**Scientist:** The design is a nanobody against LolA, the outer membrane lipoprotein carrier protein from Bacteroidota.

Target: MINKISVTTILIFSLVFSLSEVSAQKNAEQLLKTVIDNTKSYKTLEVDFSYRMLNSEAGIDEIKKGSVFMMGDAYKLKMAGQMVVCDAKTVWTYLEDSQEVMVSNVEKSEDAITPSSILTSYYEDFKATFTNDKSNTAKGLKTIELKPNKVKKFVKIQIGINETKQQIVNFSIFDNGGNTFVYDITKMTPNTPMKDADFKFNASEYPGVDVVDMR

Starting design: EVQLQASGGGLVQAGGSLRLSCAASGRFIFPNMMAWFRQAPGKEREFVTAIQLDDGSTSYTDSVKGRFTISRDNAKNTVYLEMNSLKPEDTAVYYCATLAYTYGDDGTGLKLKLYWGQGTQVTVSS

Here is the predicted structure of the unmutated complex.
């Protein structure tokens, strides 16, 4: 009788642990989906942010400010000394100091990390779990860790979420080279007026720009 | 402060092979990719190939696919271009370029820059 009770108890306990793990993963996936659905519900989106690039071997920790404008798959990223413009087919990377613009095709792989893909991807090829981040927890934020199911250009992504507003507040990208890119969203303004022409690079506005076409 | 040194050009008969190298030196923080461009006399500079320095992924212009191979040696900060089955239309000055972060002139920030090497002449005789 004791052996039968012990075996039954172990099996029940194992099932409870398995259900708890699946339930916790479903809750993280559900929250992420809800937040992404909310972000994608906007016709346009303007996001102001600060960012840090961290690499402990190089000793780099510098904060900069930027903005991104999004309309569907099109985006315009403005950062100090550079601008990236994408019309969903072509990417222009403008380098102000050298007056150069690099031109490339949109990379269609899931390894591409763009402002659009970070804020609007459902992360179907990732395992999403809740994790503890002391800074986010102190701010009342949930933190979701995204680990890719397959080899990618990065190790993981962490997303800080305001669950009440169903909005992304911060995110961090951990790349394969030991770099960490930390983004803090300082303002999110949905549905500002934007037009297709806002997502083109017009070389006539930049006299003397050198075009470096990599298509 | 970043310097690129392209070498390995020369004169070769059609159907022959050459290996170009591009060595990066100086201090830079995050090299992203390295690329080869070429410019024939009287023509505009054109893209040939690129390699991402973190994962080794490559892209090639159509006219060189299957004939040219880019590779990297990260320990030496060097990329190589193996050029096989060379044609007279491959005759050009070949330039390497890299996209990298460096400090700004005033030392207060990271700036993304595109650095260009000196060219190396490749001449393919018929």
């Amino acid at each position: 009788m004791i052996n039968k009770i012990s075996v039954t108890t172990i099996l029940i306990f194992s099932l409870v642990f398995s259900l708890s793990e699946v339930s916790a993963q479903k809750n993280a996936e559900q929250l992420l989906k809800t937040v992404i659905d909310n972000t994608k519900s906007y016709k346009t989106l303007e996001v102001d942010f600060s960012y840090r690039m961290l690499n402990s071997e190089a000793g780099i920790d510098e904060i900069k400010k930027g903005s991104v404008f999004m309309m569907g798959d099109a985006y315009k990223l403005k950062m100090a000394g550079q601008m990236v413009v994408c019309d969903a087919k072509t990417v222009w990377t403008y380098l102000e100091d050298s007056q150069e613009v690099m031109v490339s095709n949109v990379e269609k792989s899931e390894d591409a990390i763009t402002p659009s893909s970070i804020l609007t991807s459902y992360y179907e090829d990732f395992k999403a779990t809740f994790t503890n981040d002391k800074s986010n927890t102190a701010k009342g934020l949930k933190t979701i860790e995204l680990k890719p199911n397959k080899v990618k250009k990065f190790v993981k992504i962490q997303i800080g979420i305001n669950e009440t507003k169903q909005q992304i507040v911060n995110f961090s990208i951990f790349d394969n080279g030991g770099n960490t890119f930390v983004y803090d969203i300082t303002k999110m303004t949905p549905n500002t007026p934007m037009k297709d022409a806002d997502f083109k690079f017009n070389a006539s506005e930049y006299p003397g720009v050198d075009v470096v076409d990599m298509r | 402060e970043v310097q690129l040194q392209a070498s390995g050009g020369g004169l070769v008969q059609a159907g022959g092979s050459l290996r170009l190298s591009c060595a990066a030196s100086g201090r830079f923080i995050f090299p992203n990719m390295m690329a080869w461009f070429r410019q024939a006399p009287g023509k505009e500079r054109e893209f040939v190939t690129a390699i991402q320095l973190d994962d080794g992924s490559t892209s090639y212009t159509d006219s060189v696919k299957g004939r040219f191979t880019i590779s990297r040696d990260n320990a030496k900060n060097t990329v190589y271009l193996e050029m096989n089955s060379l044609k007279p239309e491959d005759t050009a000055v070949y330039y390497c370029a890299t996209l990298a972060y460096t400090y700004g002139d005033d030392g207060t920030g990271l700036k993304l820059k595109l650095y260009w090497g000196q060219g190396t002449q490749v001449t393919v005789s018929s």

How does it sit?

**Colleague:** Numbering sequentially along each chain, the binder's CDR1 puts Ile29 against target Ile60, and Phe30 against target Met53 and Asn179. Binder Met33, Phe37 and Phe47 gather around target Met214, while framework Trp116 meets target Glu100 and Val212. CDR3 lies along target residues including Glu62, Leu95 and Met102. Binder Arg45 and Lys111 form salt bridges with target Asp210 and Asp97, respectively. All structures and effects on binding here are computed, not measured.

**Scientist:** Binder Leu99, in CDR3, rests on target Met102. Does Leu99→Val improve binding?

**Colleague:** Yes, predicted binding improves, and this mutant becomes the working design. Valine still touches Met102, but the pose shifts: binder Tyr103 gains a hydrogen bond to target Glu62, and binder Lys113 reaches target Asp97. Some packing is lost elsewhere, yet the shorter side chain may let CDR3 settle better overall.

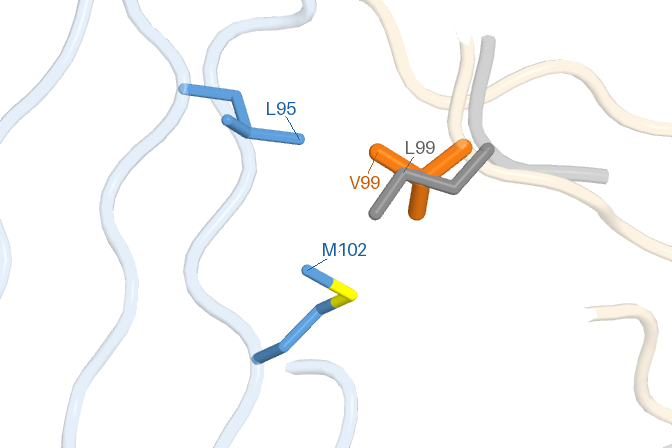
Leu99→Val beside target Leu95 and Met102, with the old side chain gray, the new one orange and target residues blue. Throughout, dashed lines are the polar contacts of just the one model drawn; the discussion ignores those that don't recur across predictions.

**Scientist:** Binder Arg27, in CDR1, hydrogen-bonds to the backbone of target Ala58. Would you classify Arg27→Gly as affinity-enhancing, affinity-reducing or neutral?

**Colleague:** Strongly affinity-reducing, by prediction. Glycine makes no lasting contact, and the binder adopts a different pose. Losing the hydrogen bond and making the loop more flexible could both contribute.

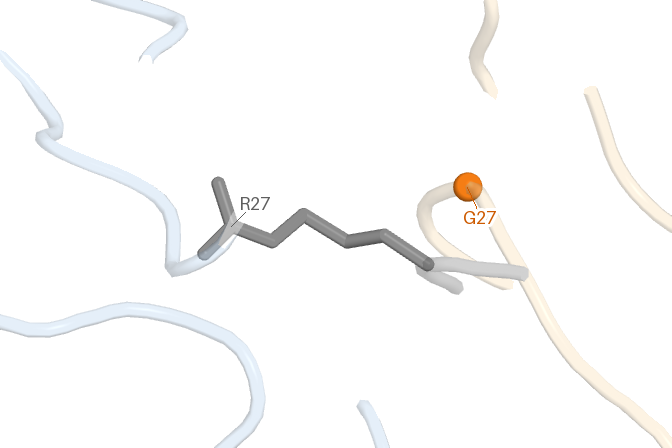
Arg27→Gly, with the old binder laid onto the new pose and no target residue near enough to draw.

**Scientist:** Binder Phe30 now nestles among target Met53, Ile60, Asn179 and Phe181, and binder Met33 touches target Met214. Can I order Phe30→Ser/Met33→Leu without worrying about losing binding?

**Colleague:** No, binding is expected to drop sharply. Leu33 keeps the Met214 contact, but Ser30 has no stable partner and the pose shifts. I suspect the removal of a ring from a largely hydrophobic patch, though this mutant cannot separate the mutations.

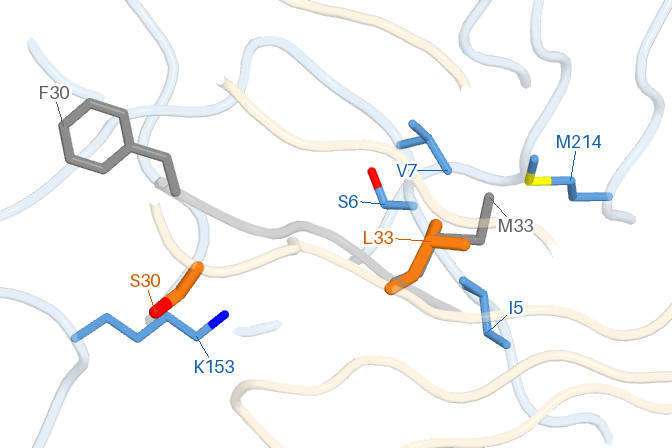
Phe30→Ser/Met33→Leu, with the old binder laid onto the new pose and target residues including Lys153 and Met214.

**Scientist:** Back to binder Arg27 and its bond to target Ala58. True or false: with Arg27→Ile, the binder no longer binds as well as the working design.

**Colleague:** True, it is predicted to bind far less well. Isoleucine's side chain cannot donate that hydrogen bond. The pose shifts, and binder Phe30 leaves target Met53, Ile60 and Asn179, suggesting that arginine helps position CDR1.

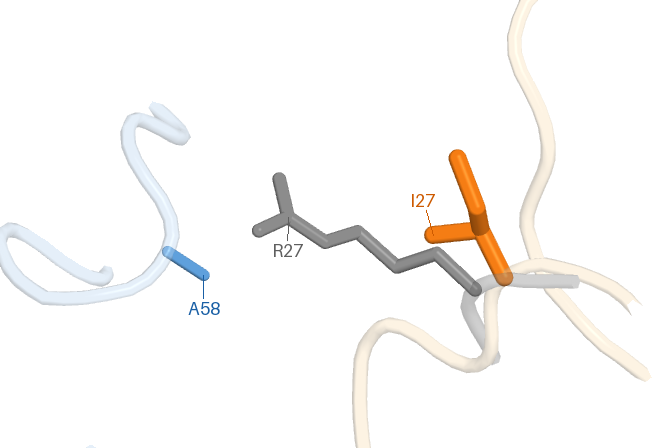
Arg27→Ile near target Ala58.

**Scientist:** What happens to affinity with Arg27→Ser/Tyr103→Arg? Binder Arg27 has that Ala58 bond, and binder Tyr103 both leans on and hydrogen-bonds to target Glu62.

**Colleague:** Modelled affinity holds about steady, so the working design stays. Ser27 loses the contact, while Arg103 forms a salt bridge with Glu62 and a hydrogen bond to the backbone of target Gly59. Those may offset a loss at 27, or serine may simply be better tolerated there than glycine or isoleucine.

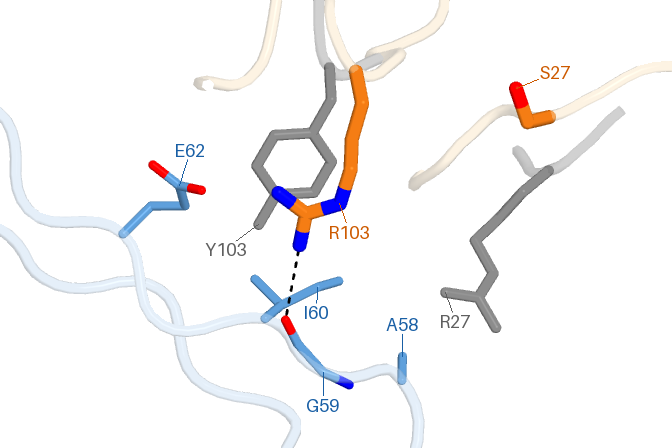
Arg27→Ser/Tyr103→Arg with target Ala58, Gly59, Ile60 and Glu62.

**Scientist:** Binder Ile29 touches target Ile60, while Thr108 in CDR3 has no regular partner. Could Ile29→Phe/Thr108→Lys give a tighter hold?

**Colleague:** Yes, a tighter predicted hold, and both mutations join Val99 in the working design. Phe29 spans target Ala58 and Ile60, whereas Lys108 makes no persistent contact. The ring's broader nonpolar face is a plausible reason, but I cannot exclude a contribution from the lysine.

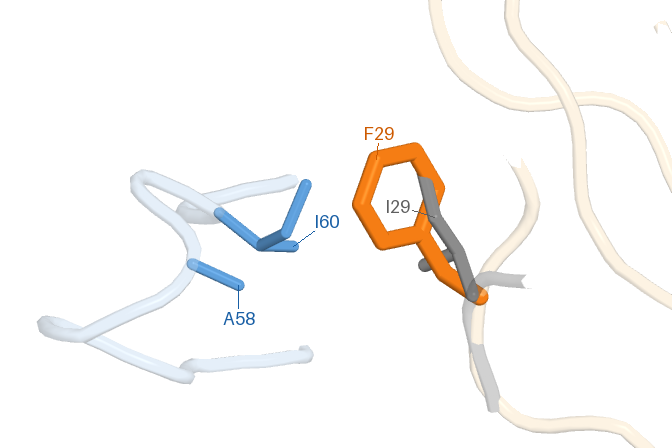
Ile29→Phe beside target Ala58 and Ile60.

**Scientist:** Binder Leu110, in CDR3, lies against target Glu62 and makes a backbone hydrogen bond to target Lys64. Binder Phe30 still occupies its patch around target Met53. Does Phe30→Ser/Leu110→Val improve binding?

**Colleague:** No, it makes computed binding much worse. Ser30 only grazes the target. Val110 reaches target Met53 and Ile60, but in the shifted pose binder Tyr103 leaves Glu62, and binder Asp54 loses its salt bridge to target Lys153. Either mutation could be responsible.

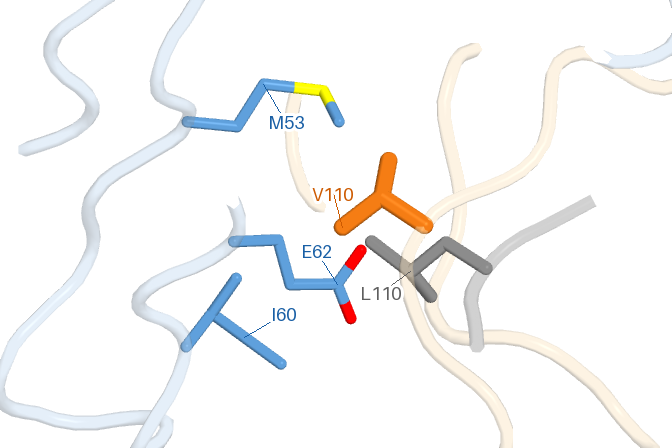
The Leu110→Val mutation of this pair, with target Met53, Ile60 and Glu62.

**Scientist:** With binder Met33 on target Met214, and binder Leu110 at target Glu62 and Lys64, how would you classify Met33→Leu/Leu110→Val?

**Colleague:** As markedly affinity-reducing in the predictions. Leu33 still meets Met214, and Val110 adds packing on target Met53 and a backbone bond to Glu62. However, binder Asp54, Tyr101 and Tyr103 lose polar links to target Lys153, Gln82 and Glu62, respectively, which may outweigh the local gains.

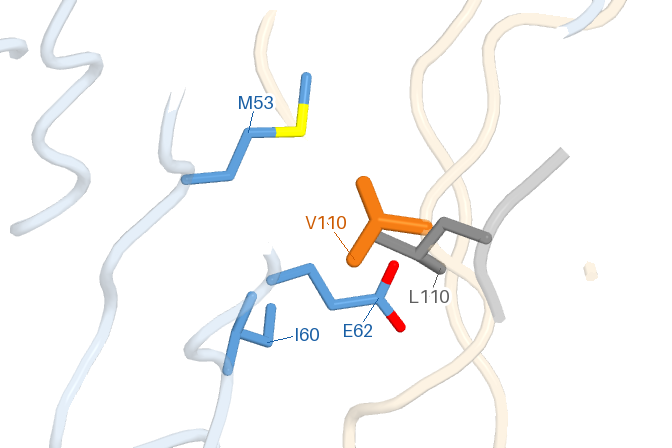
Leu110→Val in this double mutant, near target Met53, Ile60 and Glu62.

**Scientist:** Can I order Leu110→Val alone, changing just that binder residue beside target Glu62 and Lys64, without losing binding?

**Colleague:** No, expected binding falls steeply even with this mutation by itself. Valine touches target Met53 and Ile60, and its backbone bond moves from Lys64 to Glu62. As the pose shifts, binder Phe30 loses Met53 and Ile60, and binder Phe29 loses Ile60. A shorter side chain, branched close to the backbone, may reseat CDR3 at the expense of other contacts.

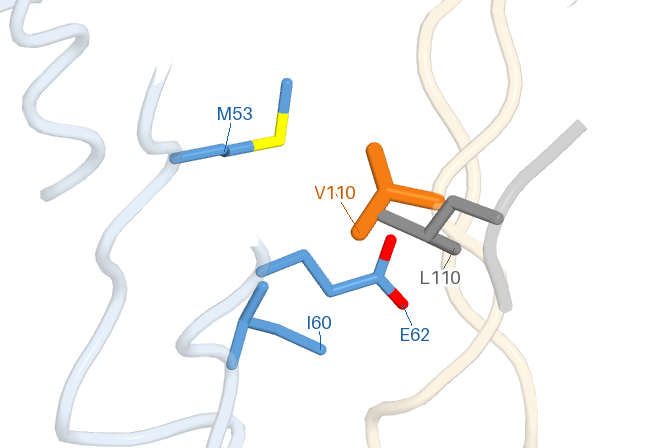
Leu110→Val alone, with target Met53, Ile60 and Glu62.

**Scientist:** Take the same leucine, with the same contacts. True or false: Leu110→Phe binds less well than the working design.

**Colleague:** True, and by a wide predicted margin. Phe110 meets target Met53 but gives up Glu62 and Lys64, while binder Phe30 and Tyr101 both lose Met53. The ring may compete with them for that surface. With valine also disfavored, leucine's particular shape seems to matter.

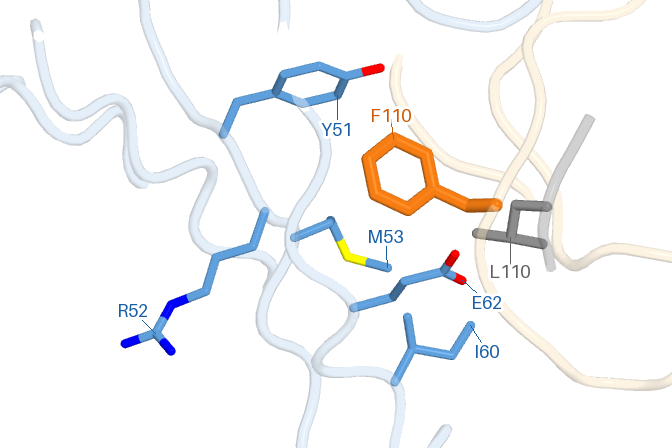
Leu110→Phe among target Tyr51, Arg52, Met53, Ile60 and Glu62.

**Scientist:** Binder Tyr103 lies across target Ile60 and Glu62, hydrogen-bonding to the latter. What happens to affinity with Tyr103→Ile?

**Colleague:** Predicted affinity falls a long way. Ile103 finds no stable contact, and binder Tyr101 loses its bond to target Gln82. This site probably suits a long side chain with a hydrogen-bond donor at its tip, which would also fit the arginine in the earlier neutral pair.

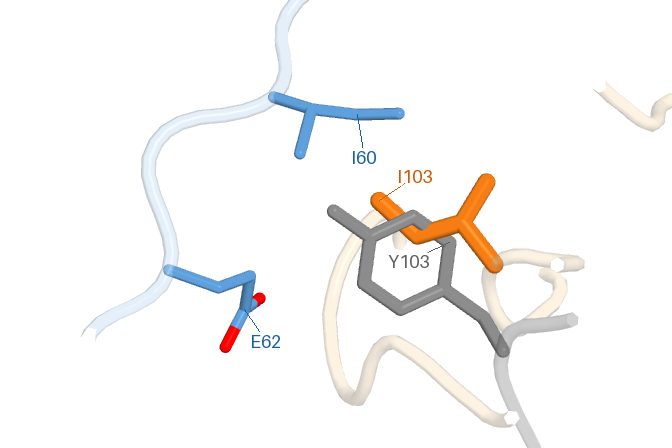
Tyr103→Ile near target Ile60 and Glu62.

**Scientist:** Binder Asp55, in CDR2, sits near target Glu107, another negative charge. Could Asp55→Glu tighten the hold?

**Colleague:** No, the modelled hold is looser. Glu55 lies against target Asp111, and binder Tyr103 loses its packing on target Glu62. Lengthening the side chain keeps its charge, so it may only exchange one unfavorable acidic neighbor for another.

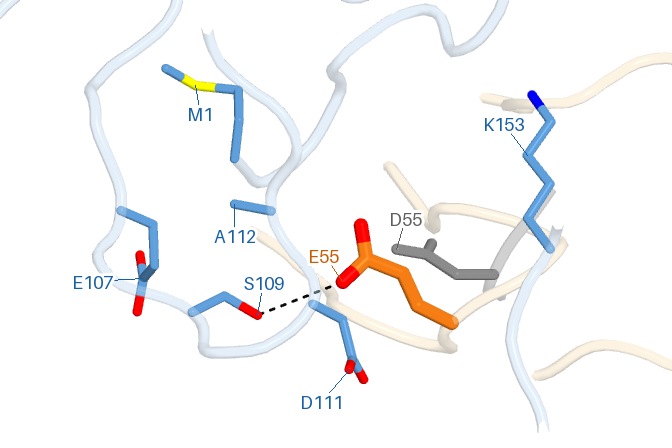
Asp55→Glu with target residues including Glu107, Ser109, Asp111 and Lys153.

**Scientist:** Next door, binder Asp54 forms a salt bridge with target Lys153. Does Asp54→Leu improve binding?

**Colleague:** No, it is predicted to be roughly neutral and is not kept. The leucine settles against target Ile113 and Val155, and binder Asp55 bonds to the Ile113 backbone. These gains may balance the lost salt bridges, both here and between binder Arg45 and target Asp210.

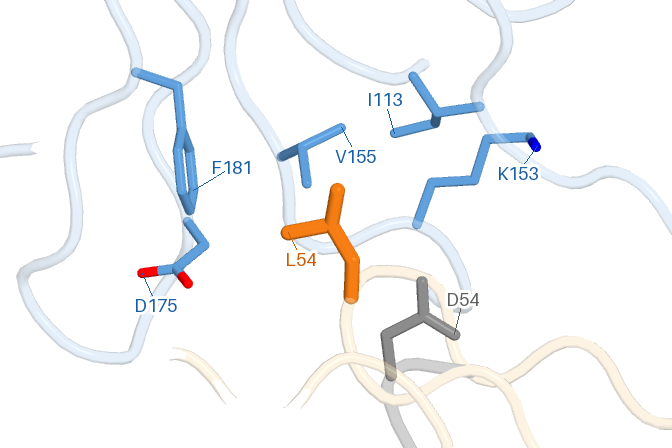
Asp54→Leu among target Ile113, Lys153, Val155, Asp175 and Phe181.

**Scientist:** Binder Phe29 covers target Ala58 and Ile60. Binder Leu114 touches target Glu100 and Met102, with a backbone bond to target Ser98. Is Phe29→Glu/Leu114→Phe affinity-enhancing, affinity-reducing or neutral?

**Colleague:** Heavily affinity-reducing, as computed. Glu29 disengages from the target. Phe114 adds target Leu95 and Val212, but binder Val99 loses Met102. A charge probably suits the nonpolar patch poorly, and the larger ring may crowd its neighbor, but their shares are unresolved.

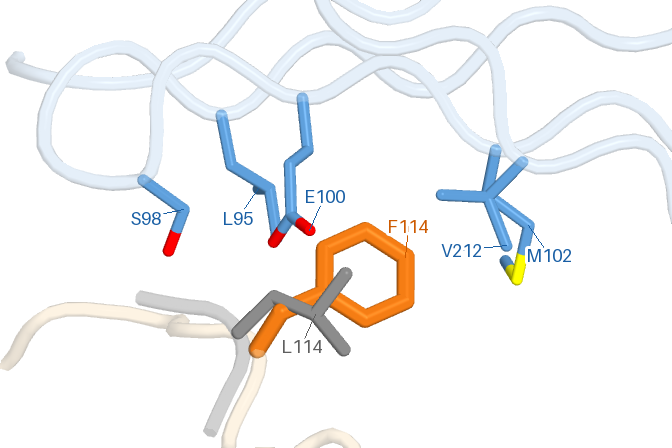
Leu114→Phe with target Leu95, Ser98, Glu100, Met102 and Val212.

**Scientist:** Binder Val99 sits against target Leu95 and Met102. Can I order Val99→Ile and expect to keep binding?

**Colleague:** No, a large drop is predicted. Ile99 keeps Met102 but loses Leu95, and binder Tyr103 stops packing against target Glu62. Since valine also outperforms leucine here, the space may be too tight for an extra carbon.

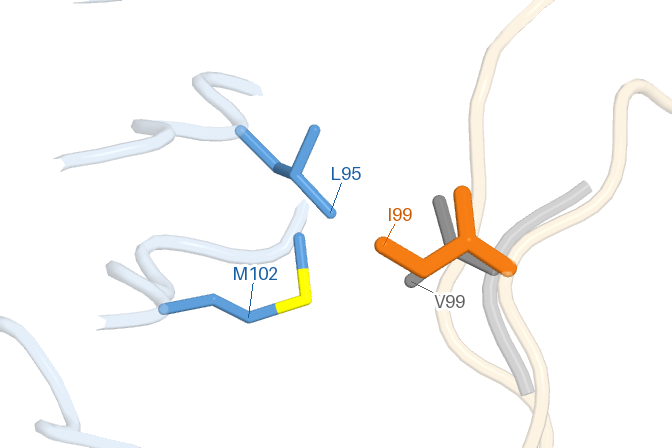
Val99→Ile beside target Leu95 and Met102.

**Scientist:** Binder Gly109 only brushes target Glu62. True or false: Gly109→His binds less well than the working design.

**Colleague:** False; it is expected to bind about as well, though it is not carried forward. Histidine likewise just skims Glu62, so there seems to be room but little to gain. Binder Tyr101 and Tyr103 lose their hydrogen bonds to the target, and the contacts do not explain why that costs so little here.

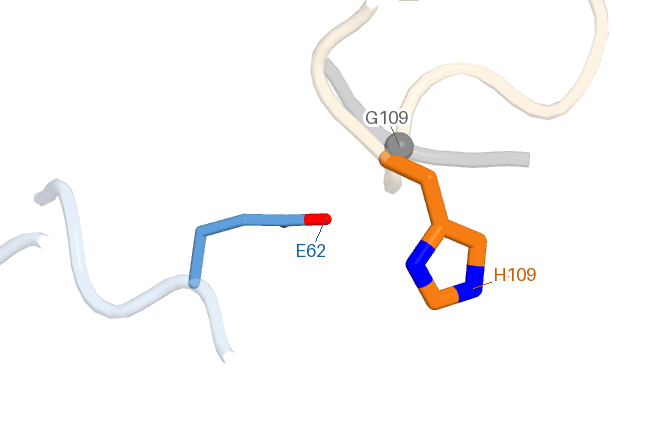
Gly109→His near target Glu62.

**Scientist:** Binder Phe30 contacts target Met53, Ile60, Asn179 and Phe181. What happens to affinity when Phe30→Asp is introduced?

**Colleague:** Computed affinity falls sharply. Asp30 loses that packing and sits near the like charge of target Asp175, while the salt bridge from binder Asp54 to target Lys153 disappears. Repulsion may contribute, but both Ser30 mutants also fare badly, so the missing ring is a likely common cause.

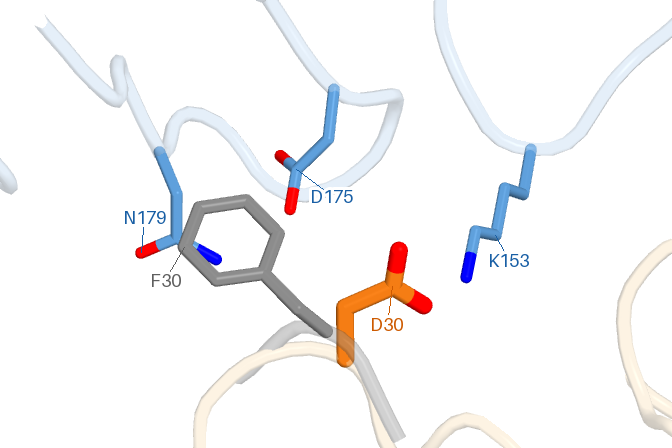
Phe30→Asp, with the old binder laid onto the new pose, near target Lys153, Asp175 and Asn179.

**Scientist:** Which design comes out best overall?

**Colleague:** The one carrying Ile29→Phe/Leu99→Val/Thr108→Lys. It is predicted to bind far better than the start, with a confidently modelled interface.

Final design: EVQLQASGGGLVQAGGSLRLSCAASGRFFFPNMMAWFRQAPGKEREFVTAIQLDDGSTSYTDSVKGRFTISRDNAKNTVYLEMNSLKPEDTAVYYCATVAYTYGDDGKGLKLKLYWGQGTQVTVSS

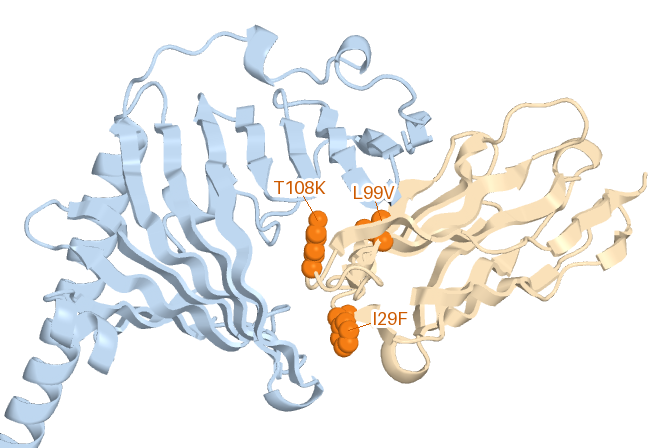
The whole final complex, with the target pale blue, the binder pale orange and side chains that differ from the start as orange spheres.

**Scientist:** So what does this target want from a binder?

**Colleague:** In CDR1, the predictions favor an aromatic Phe30 on the target's Met53, Ile60 and Phe181 patch, and Arg27 reaching the backbone of target Ala58. Binder Phe29 fits alongside, although its benefit appears only together with Lys108. In CDR3, they favor compact Val99 against target Leu95 and Met102, a long hydrogen-bond donor at 103 facing target Glu62, and leucine at 110.

Binder Met33, Phe37, Phe47 and Trp116 supply hydrophobic cover for target Val212 and Met214, and binder Lys111 pairs with target Asp97, though no mutant isolates their roles. Binder positions 54 and 109 look more forgiving.

The predictions argue against small polar or acidic residues at binder position 30, glycine or isoleucine at 27, isoleucine at 103, glutamate at 55, extra bulk at 99, and valine or phenylalanine at 110. They favor side chains that fit without displacing their neighbors, since a contact gained locally often comes with others lost across the interface.